# Fitting a minibinder to a loop-built site on an oyster protein

A site that mixes aromatic rings with acids and bases poses an awkward chemical problem: covering the rings displaces water, and any polar group buried along the way needs a new partner. Such a site, built from loops, was the subject of this run. The target was C3 and PZP-like alpha-2-macroglobulin domain-containing protein 8 from Saccostrea cucullata, and the sequence used may represent one domain of it.

Target sequence: SSGSNENINLPPKYRYHYLDDYLTFHSFIIKEKRIKFEVMGCNDAHLILSESRTDSVNAYEIVIGGWKNNQSVIRIDKQGQAMANASHSPLSCNTFKPFWVSWENGTIETGEGKEIGNGKFMKWTDPKPHTVNFIGISSWHTAEAHWKFNKDPYNATFWLGGTDLEHSRHYTNWLPDEPKYPITDGHCIHLSLDRDFRWATDNCTLKRNFICELDTSLVSTNADSG

Starting minibinder, 91 residues: MELLEYSQKPGSAIRDFEFRSPKTGEIFFMFVRRRPDRVTVTAVDEDQNPVNKDDAKELLAAAREVFGDLLPGVTVADIAREMGLTEEDWR

Predicted starting complex, target first:
């Protein structure tokens, strides 16, 4: 058996980053069974509504602007069977576009707009619904997406870069050299009051599942080969 | 097929792979999942289009070299069947 396998433990760029690690209002979203967000990116903004922090079973995957921004789908489980789709180009490379997703009583709905119910473009009712306890975001391959999540009175803006094994190692390398990374200018996810360990805490949490792209400023989905 | 990345999540019923074809430089993704009643396999290219049979054969062979037993409790035969491969294609 050959030596270290750290290079192969880095997460693929289509791996999910779970929002309970980032949003103080995650439990409110789960209780209300709907989420509003904005995305800026050329293609492939992926959302998963999952029973557990594993993305294997009992999950609904919503792909917004897949296939080079030409189609959206609702899948049963990650990379599973598509149960609904829309032919459209909903994303923009340089402008945040607003979206919402709801999952009340096993009915998954997705729309474009600032208000729940507006601009609905996909709907599917699961005849045997499961619970949704976690929400994750991701992208595809080299795609990058920036996400904004709002809940009055707190708003969270963060960047999540999806990445391959080597991209994630690059993030890790610059993180240790920057324990004084300026988080006061709005570049970090505010899940902790400790300025230094906010950065480390995010990394440690994501590493438990696989090596993830880790960014404490704006969260965007970076689908680096990975 | 050259392995670029693979991953698994503790407690997960999945294996995800990323490979590069040495012949063409193309990137392929393979997602193997164990469900309560079956295994499912999705194999796609960079544009999320399904791979052809020849690429599927190479992907399966390469994935087996990484883990051997791609998911606990799932046979190579089950995975091959989900990829549209016959027994002759992977033996």
């Amino acid at each position: 058996s050959s030596g270290s396998n750290e290079n192969i433990n880095l997460p693929p760029k289509y791996r999910y980053h779970y929002l309970d690690d980032y949003l103080t209002f995650h439990s409110f979203i789960i209780k209300e069974k709907r989420i509003k967000f904005e995305v800026m990116g050329c293609n492939d903004a992926h959302l998963i509504l999952s029973e557990s922090r594993t993305d294997s079973v009992n999950a609904y995957e919503i792909v917004i602007g897949g296939w080079k921004n030409n189609q959206s789908v609702i899948r049963i489980d990650k990379q599973g069977q598509a149960m609904a789709n829309a032919s459209h180009s909903p994303l923009s490379c340089n402008t945040f576009k607003p979206f919402w997703v709801s999952w009340e009583n096993g009915t998954i709905e997705t729309g474009e707009g600032k208000e729940i119910g507006n601009g609905k473009f996909m709907k599917w009712t699961d005849p045997k619904p499961h619970t949704v306890n976690f929400i994750g975001i991701s992208s595809w391959h080299t795609a990058e997406a920036h996400w904004k999540f709002n809940k009055d009175p707190y708003n969270a803006t963060f960047w999540l870069g999806g990445t391959d094994l080597e991209h994630s190692r690059h993030y890790t390398n610059w993180l240790p050299d920057e324990p004084k990374y300026p988080i006061t200018d709005g570049h970090c996810i505010h899940l902790s009051l400790d300025r230094d360990f906010r950065w480390a805490t995010d990394n440690c949490t994501l590493k438990r599942n696989f090596i993830c792209e880790l960014d404490t400023s704006l969260v965007s989905t970076n689908a680096d080969s990975g | 097929m050259e392995l670029l990345e693979y991953s698994q999540k503790p407690g997960s019923a999945i294996r995800d792979f990323e490979f590069r074809s040495p012949k063409t430089g193309e990137i392929f993704f393979m997602f193997v999942r164990r469900r309560p009643d079956r295994v499912t396999v999705t194999a796609v290219d960079e544009d999320q289009n399904p791979v052809n049979k020849d690429d599927a054969k190479e992907l399966l062979a390469a994935a087996r070299e990484v883990f051997g037993d791609l998911l606990p409790g799932v046979t190579v035969a089950d995975i091959a069947r989900e990829m549209g491969l016959t027994e002759e294609d992977w033996r």

Each round altered the current lead, the best design up to that point, and was compared with it. All structures and shifts in binding were computed, and none was checked by experiment.

## Round 1: F31S

Binder Phe31, on the third strand, rested against the target's Tyr14, Gln79 and Trp140. With serine there, the design was predicted to bind worse, and the change was dropped. The variant could not be placed reliably, but a small hydroxyl side chain probably left much of the ring's space unfilled.

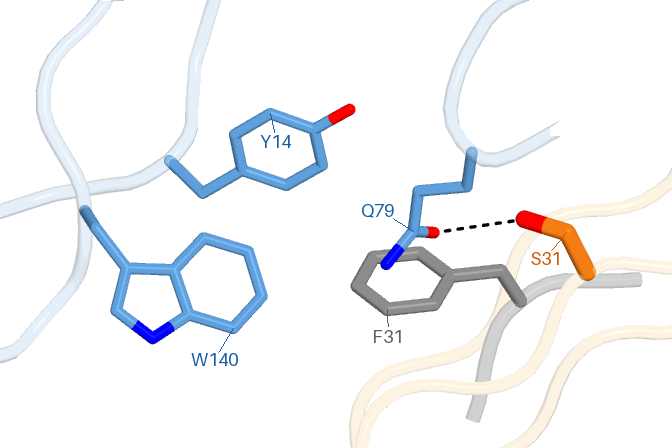
F31S beside target Tyr14, Gln79 and Trp140, with the old side chain in gray, the new one in orange and target residues in blue. Here and below, any dashes link polar atoms that lie close in one sampled model; a bond that most other predictions lack is treated as absent in the text.

## Round 2: F29D+F31Q

Binder Phe31 was replaced again, together with its strand neighbor Phe29, which lay against target Tyr14, Trp140 and His141. The pair ranked far lower than the starting design and gave no trustworthy binding geometry. Offering polar groups to an aromatic patch was the likely trouble, although the cost could not be divided between the changes.

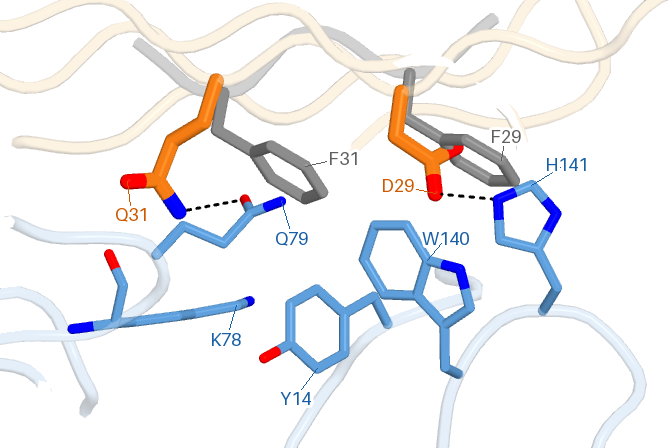
F29D+F31Q with target Tyr14, Lys78, Gln79, Trp140 and His141.

## Round 3: F31D

Aspartate took the place of binder Phe31 among target Tyr14, Gln79 and Trp140. This was predicted to be severely damaging, and the binder's position was uncertain. The penalty exceeded that of serine, plausibly because the cost of dehydrating a carboxylate came on top of the lost packing.

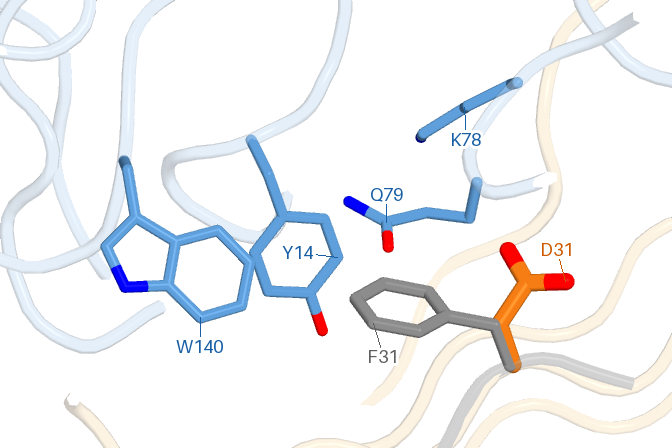
F31D laid onto the earlier pose, with target Tyr14, Lys78, Gln79 and Trp140.

## Round 4: P36E+Q48I

Both changes fell in binder loops. Pro36 had no persistent contact with the target, whereas Gln48 hydrogen-bonded to target Asp44 and leaned on Trp67 and Trp140. The variant was expected to be a much weaker binder. No dependable complex emerged. The old contacts cast suspicion on the loss of Gln48, but removing a proline could also have loosened its loop.

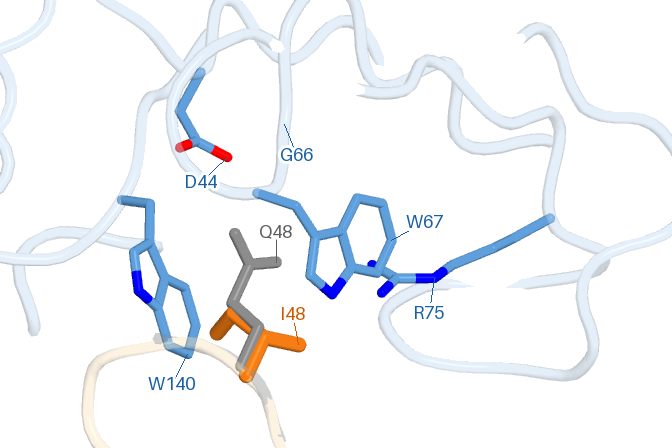
Q48I superimposed on the earlier pose, near target Asp44, Gly66, Trp67, Arg75 and Trp140.

## Round 5: Q48I

Isoleucine was next tried alone at binder Gln48, the partner of target Asp44, Trp67 and Trp140. It ranked far lower, again without a reliable placement, so this change was sufficient for a loss like the previous one. Neighboring tryptophans might seem to invite a hydrocarbon, but isoleucine's side chain cannot hydrogen-bond to Asp44, and its branched shape may have fitted poorly.

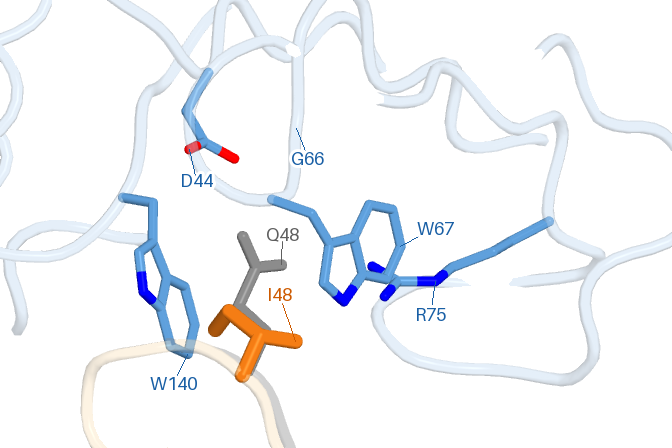
Q48I alone, laid onto the earlier pose beside target Asp44, Gly66, Trp67, Arg75 and Trp140.

## Round 6: F29Q+N49Q

Glutamine replaced both binder Phe29, which contacted target Tyr14, Trp140 and His141, and binder Asn49, a loop residue that only grazed target Trp67. Together they were predicted to be very harmful, and the arrangement of the complex remained unclear. Losing the ring seemed the likelier cause, though neither change was tested separately.

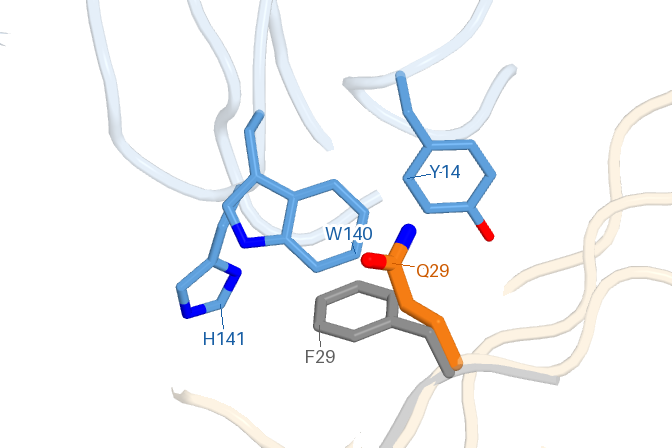
F29Q overlaid on the earlier pose, with target Tyr14, Trp140 and His141.

## Round 7: D16A

On the binder's second strand, Asp16 formed a salt bridge with target Lys78. Trimming it to alanine gave a design predicted to bind worse. There was no convincing pose to inspect, but the simplest reading was that the lysine had lost a useful countercharge.

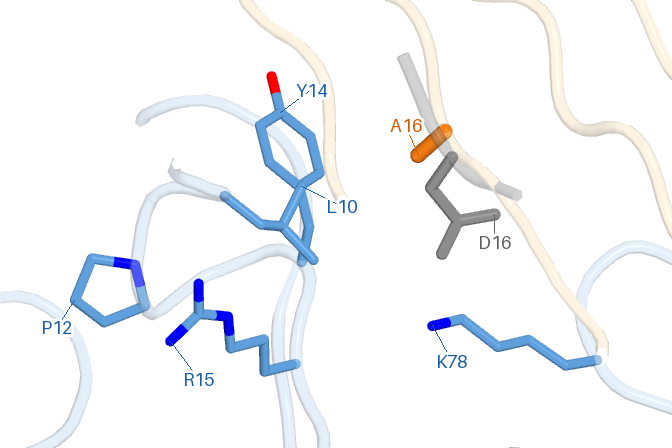
D16A with target Leu10, Pro12, Tyr14, Arg15 and Lys78.

## Round 8: F29L+Q48E

Binder Phe29, against target Tyr14, Trp140 and His141, became leucine, while binder Gln48, bonded to target Asp44, became glutamate. The result ranked lower, leaving the starting design as the current lead. Its contacts could not be assigned with confidence. Leucine may have replaced the ring's packing only partly, glutamate may have been repelled by Asp44, or both.

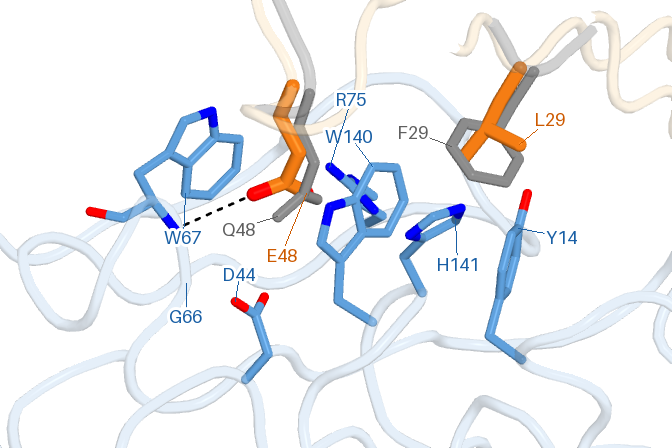
F29L+Q48E among target Tyr14, Asp44, Trp67, Trp140 and His141.

## Round 9: K9Q+R64E

The binder's loop residue Lys9 was paired with target Asp55, while Arg64, on its first helix, had no regular target partner. With glutamine and glutamate in their respective places, the design was expected to be a much stronger binder and became the current lead.

Gln9 lay against target Arg15 and hydrogen-bonded to the backbone of target Tyr16, and the whole pose shifted. Binder Glu5 gained a salt bridge to target Lys13, binder Ser12 a hydrogen bond to target Asp55, and binder Ile14 contact with target Lys78. Meanwhile, binder Tyr6 left target Ile8, and binder Phe29 left target Tyr14. Glutamine may have let the loop settle more closely. Glu64 stayed out of the interface, but a contribution through overall charge or the fold could not be excluded.

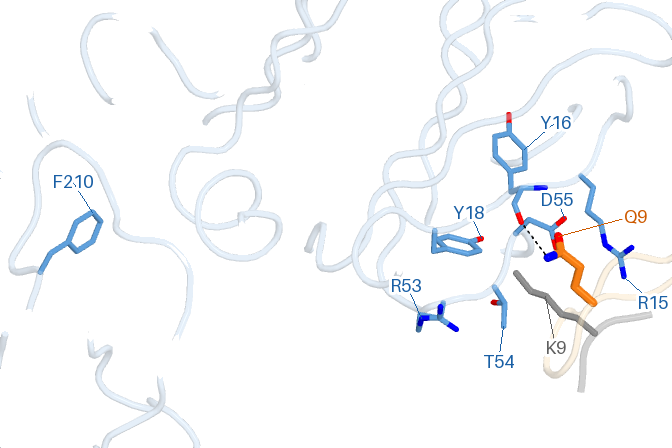
K9Q with target Arg15, Tyr16, Tyr18, Thr54 and Asp55.

## Round 10: I14H

In the current lead, the binder's loop residue Ile14 rested on target Lys78. Histidine there was predicted to be highly damaging and was not kept. It lay against target Asp55 and Ser56 instead, and binder Gln9 lost its bond to the target's Tyr16 backbone. The polar ring probably suited the lysine's hydrocarbon stem less well and disturbed the surrounding loop.

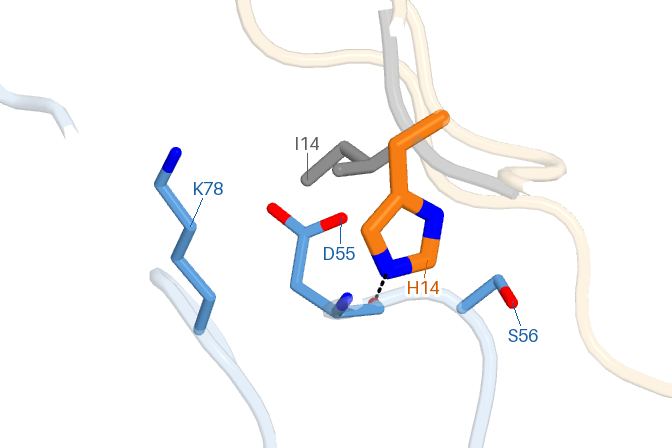
I14H beside target Asp55, Ser56 and Lys78.

## Round 11: P10M+E18D

Binder Pro10, in the same loop, only brushed target Thr54, and binder Glu18, on the second strand, scarcely reached target His141. Changing them to methionine and aspartate produced a variant that ranked far lower.

Met10 still just brushed Thr54, and Asp18 held no lasting contact. Binder Phe29 regained target Tyr14, but the links from binder Glu5 and Ser12 to target Lys13 and Asp55 disappeared. Proline may have been holding the loop in shape, although the shorter acid could also have contributed.

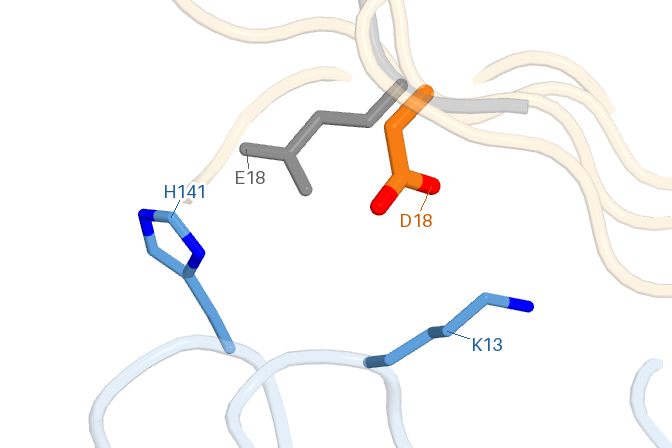
E18D with target Lys13 and His141.

## Round 12: E46Y+Q48V

In one binder loop, tyrosine replaced Glu46 and valine replaced Gln48. Glu46 had made a backbone hydrogen bond to target Trp140 and had both bonded to and pressed against target His141. Gln48 had hydrogen-bonded to target Asp44 and Trp67 while touching Trp67 and Trp140. The design was predicted to bind much worse and found no well-defined position. Valine likely shared isoleucine's shortcomings at position 48, while tyrosine's part remained unknown.

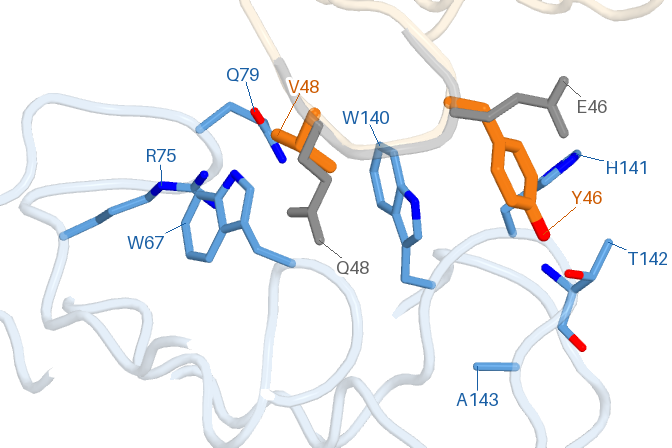
E46Y+Q48V laid onto the earlier pose, near target Trp67, Gln79, Trp140 and His141.

## Round 13: D16H+T42V

Binder Asp16, paired with target Lys78, became histidine. Binder Thr42, which hydrogen-bonded from the fourth strand to the backbone of target Gln79, became valine. The combination was predicted to be strongly harmful, with no credible pose. Each change removed a group suited to a polar contact, and the lost acid echoed D16A, but their shares could not be separated.

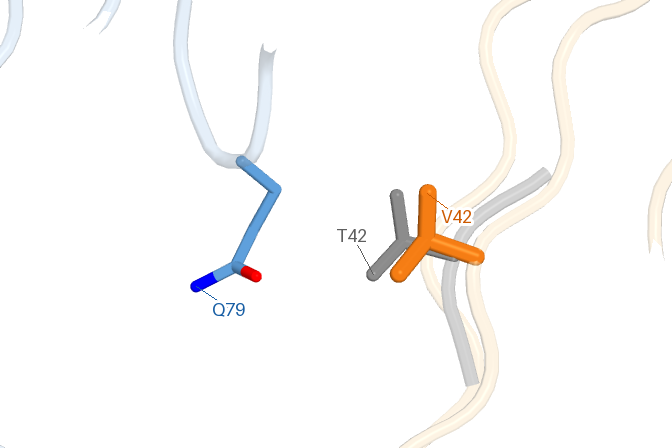
T42V placed on the earlier pose beside target Gln79.

## Round 14: Q9K+F67Q

Binder Gln9, which engaged target Arg15 and Tyr16, reverted to lysine, and binder Phe67, on the first helix and outside the interface, became glutamine. The variant ranked lower and was set aside.

Lys9 recovered its salt bridge to target Asp55, while binder Ser12 lost its bond to that acid. Binder Asp16 and Phe29 picked up target Tyr14, and binder Ile27 picked up target His141. Since Glu64 was still present, the result supported a role for Gln9 in the earlier gain, with the caveat that F67Q might have unsettled the fold.

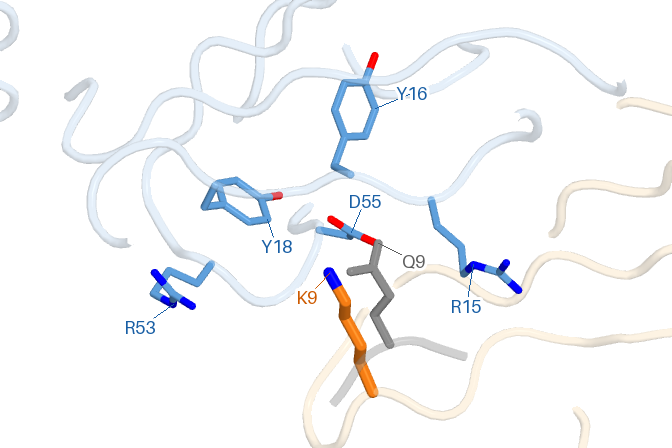
Q9K with target Arg15, Tyr16, Tyr18, Arg53 and Asp55.

## Round 15: V76I

Val76, on the binder's second helix, made no sustained contact with the target. Enlarging it to isoleucine was predicted to be advantageous, and this design became the current lead. Ile76 did not engage the target either, so the contacts offered no explanation. Better packing within the binder was one possibility.

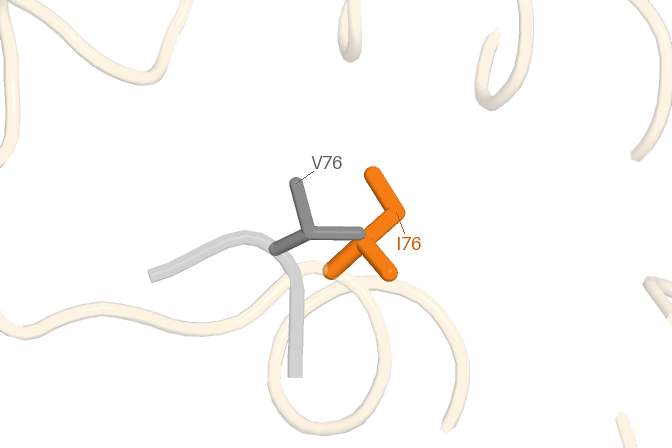
V76I, with no target residue near enough to be drawn.

## Round 16: Y6F+D16E

Binder Tyr6, on the first strand and by now without a stable target partner, became phenylalanine. Binder Asp16, opposite target Lys78, was lengthened to glutamate. The design was predicted to bind better, and both changes were carried forward.

Phe6 remained out of contact, and Glu16 kept the salt bridge. Binder Phe31 lost a contact with Lys78, and binder Glu46 let go of target His141. The longer acid may have met the lysine more comfortably, but no new contact accounted for the gain, and neither change could be credited alone.

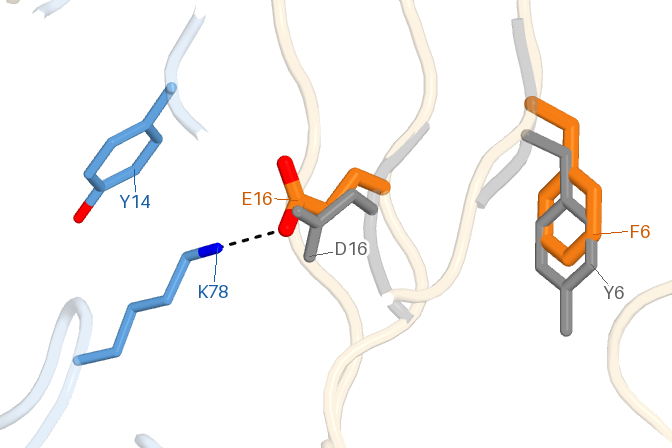
Y6F+D16E with target Tyr14 and Lys78.

## Round 17: R35Y

Binder Arg35, on the third strand, formed a salt bridge with target Asp77. Tyrosine was predicted to be tolerated, ranking about level with the current lead, which was retained. Tyr35 only skimmed Asp77, and binder Arg33 lost its hold on target Ser56. The bridge appeared dispensable, perhaps because ion pairs exposed to water often yield little net energy.

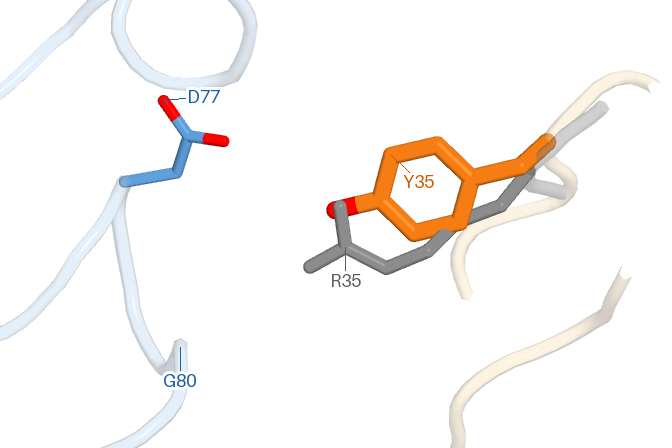
R35Y beside target Asp77 and Gly80.

## Round 18: R33N

On the same binder strand, Arg33 paired with target Asp77, touched target Ser56 and hydrogen-bonded to its backbone. Exchanging it for asparagine was predicted to be harmless but brought no clear gain, so the current lead stood.

Asn33 kept the Ser56 interactions without the salt bridge. Binder Ile14 gained contact with target Asp55, and binder Thr42 settled against target Gln79 and bonded to its backbone. These additions may have offset the missing charge, or binder Arg35 may have been partner enough for Asp77.

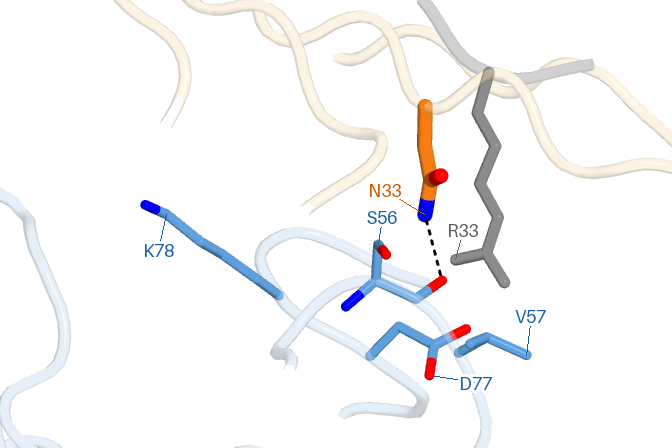
R33N with target Ser56, Val57, Asp77 and Lys78.

## The final design and what the target favored

The best design came from round 16. It carried Y6F+K9Q+D16E+R64E+V76I, ranked far higher than the start and had a confidently predicted interface.

Final sequence: MELLEFSQQPGSAIREFEFRSPKTGEIFFMFVRRRPDRVTVTAVDEDQNPVNKDDAKELLAAAEEVFGDLLPGVTIADIAREMGLTEEDWR

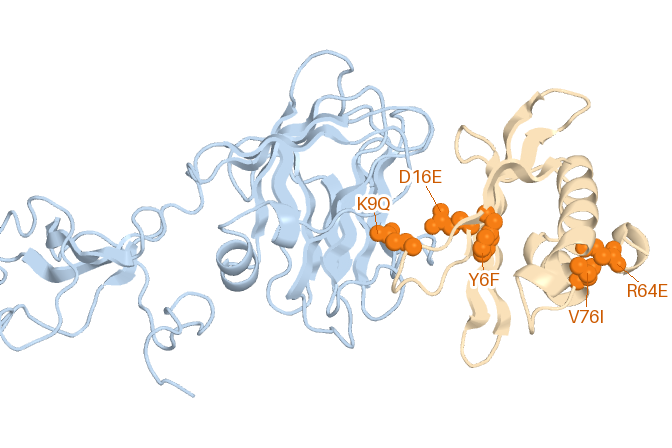
The final complex, with the target in pale blue, the binder in pale orange and side chains that differ from the start as orange spheres.

The predictions favored aromatic rings at binder positions 29 and 31, covering target Tyr14, Gln79, Trp140 and His141, with the cleaner evidence at 31. They also favored glutamine at binder position 48, where a neutral amide could bond to target Asp44 beside Trp67 and Trp140. Target Lys78 was best served by an acid at binder position 16 and a nonpolar isoleucine at 14. In the binder's early loop, the higher-ranking designs had Gln9 reaching the target's Tyr16 backbone, Pro10 retained and Ser12 bonded to target Asp55, though none of these was tested alone.

Either binder arginine near target Asp77 could be replaced singly at little predicted cost, and isoleucine was preferred to valine at binder position 76, outside the interface. The predictions argued against small or polar replacements for the binder's central phenylalanines, branched hydrocarbons at 48, histidine at 14 and loss of the negative charge at 16.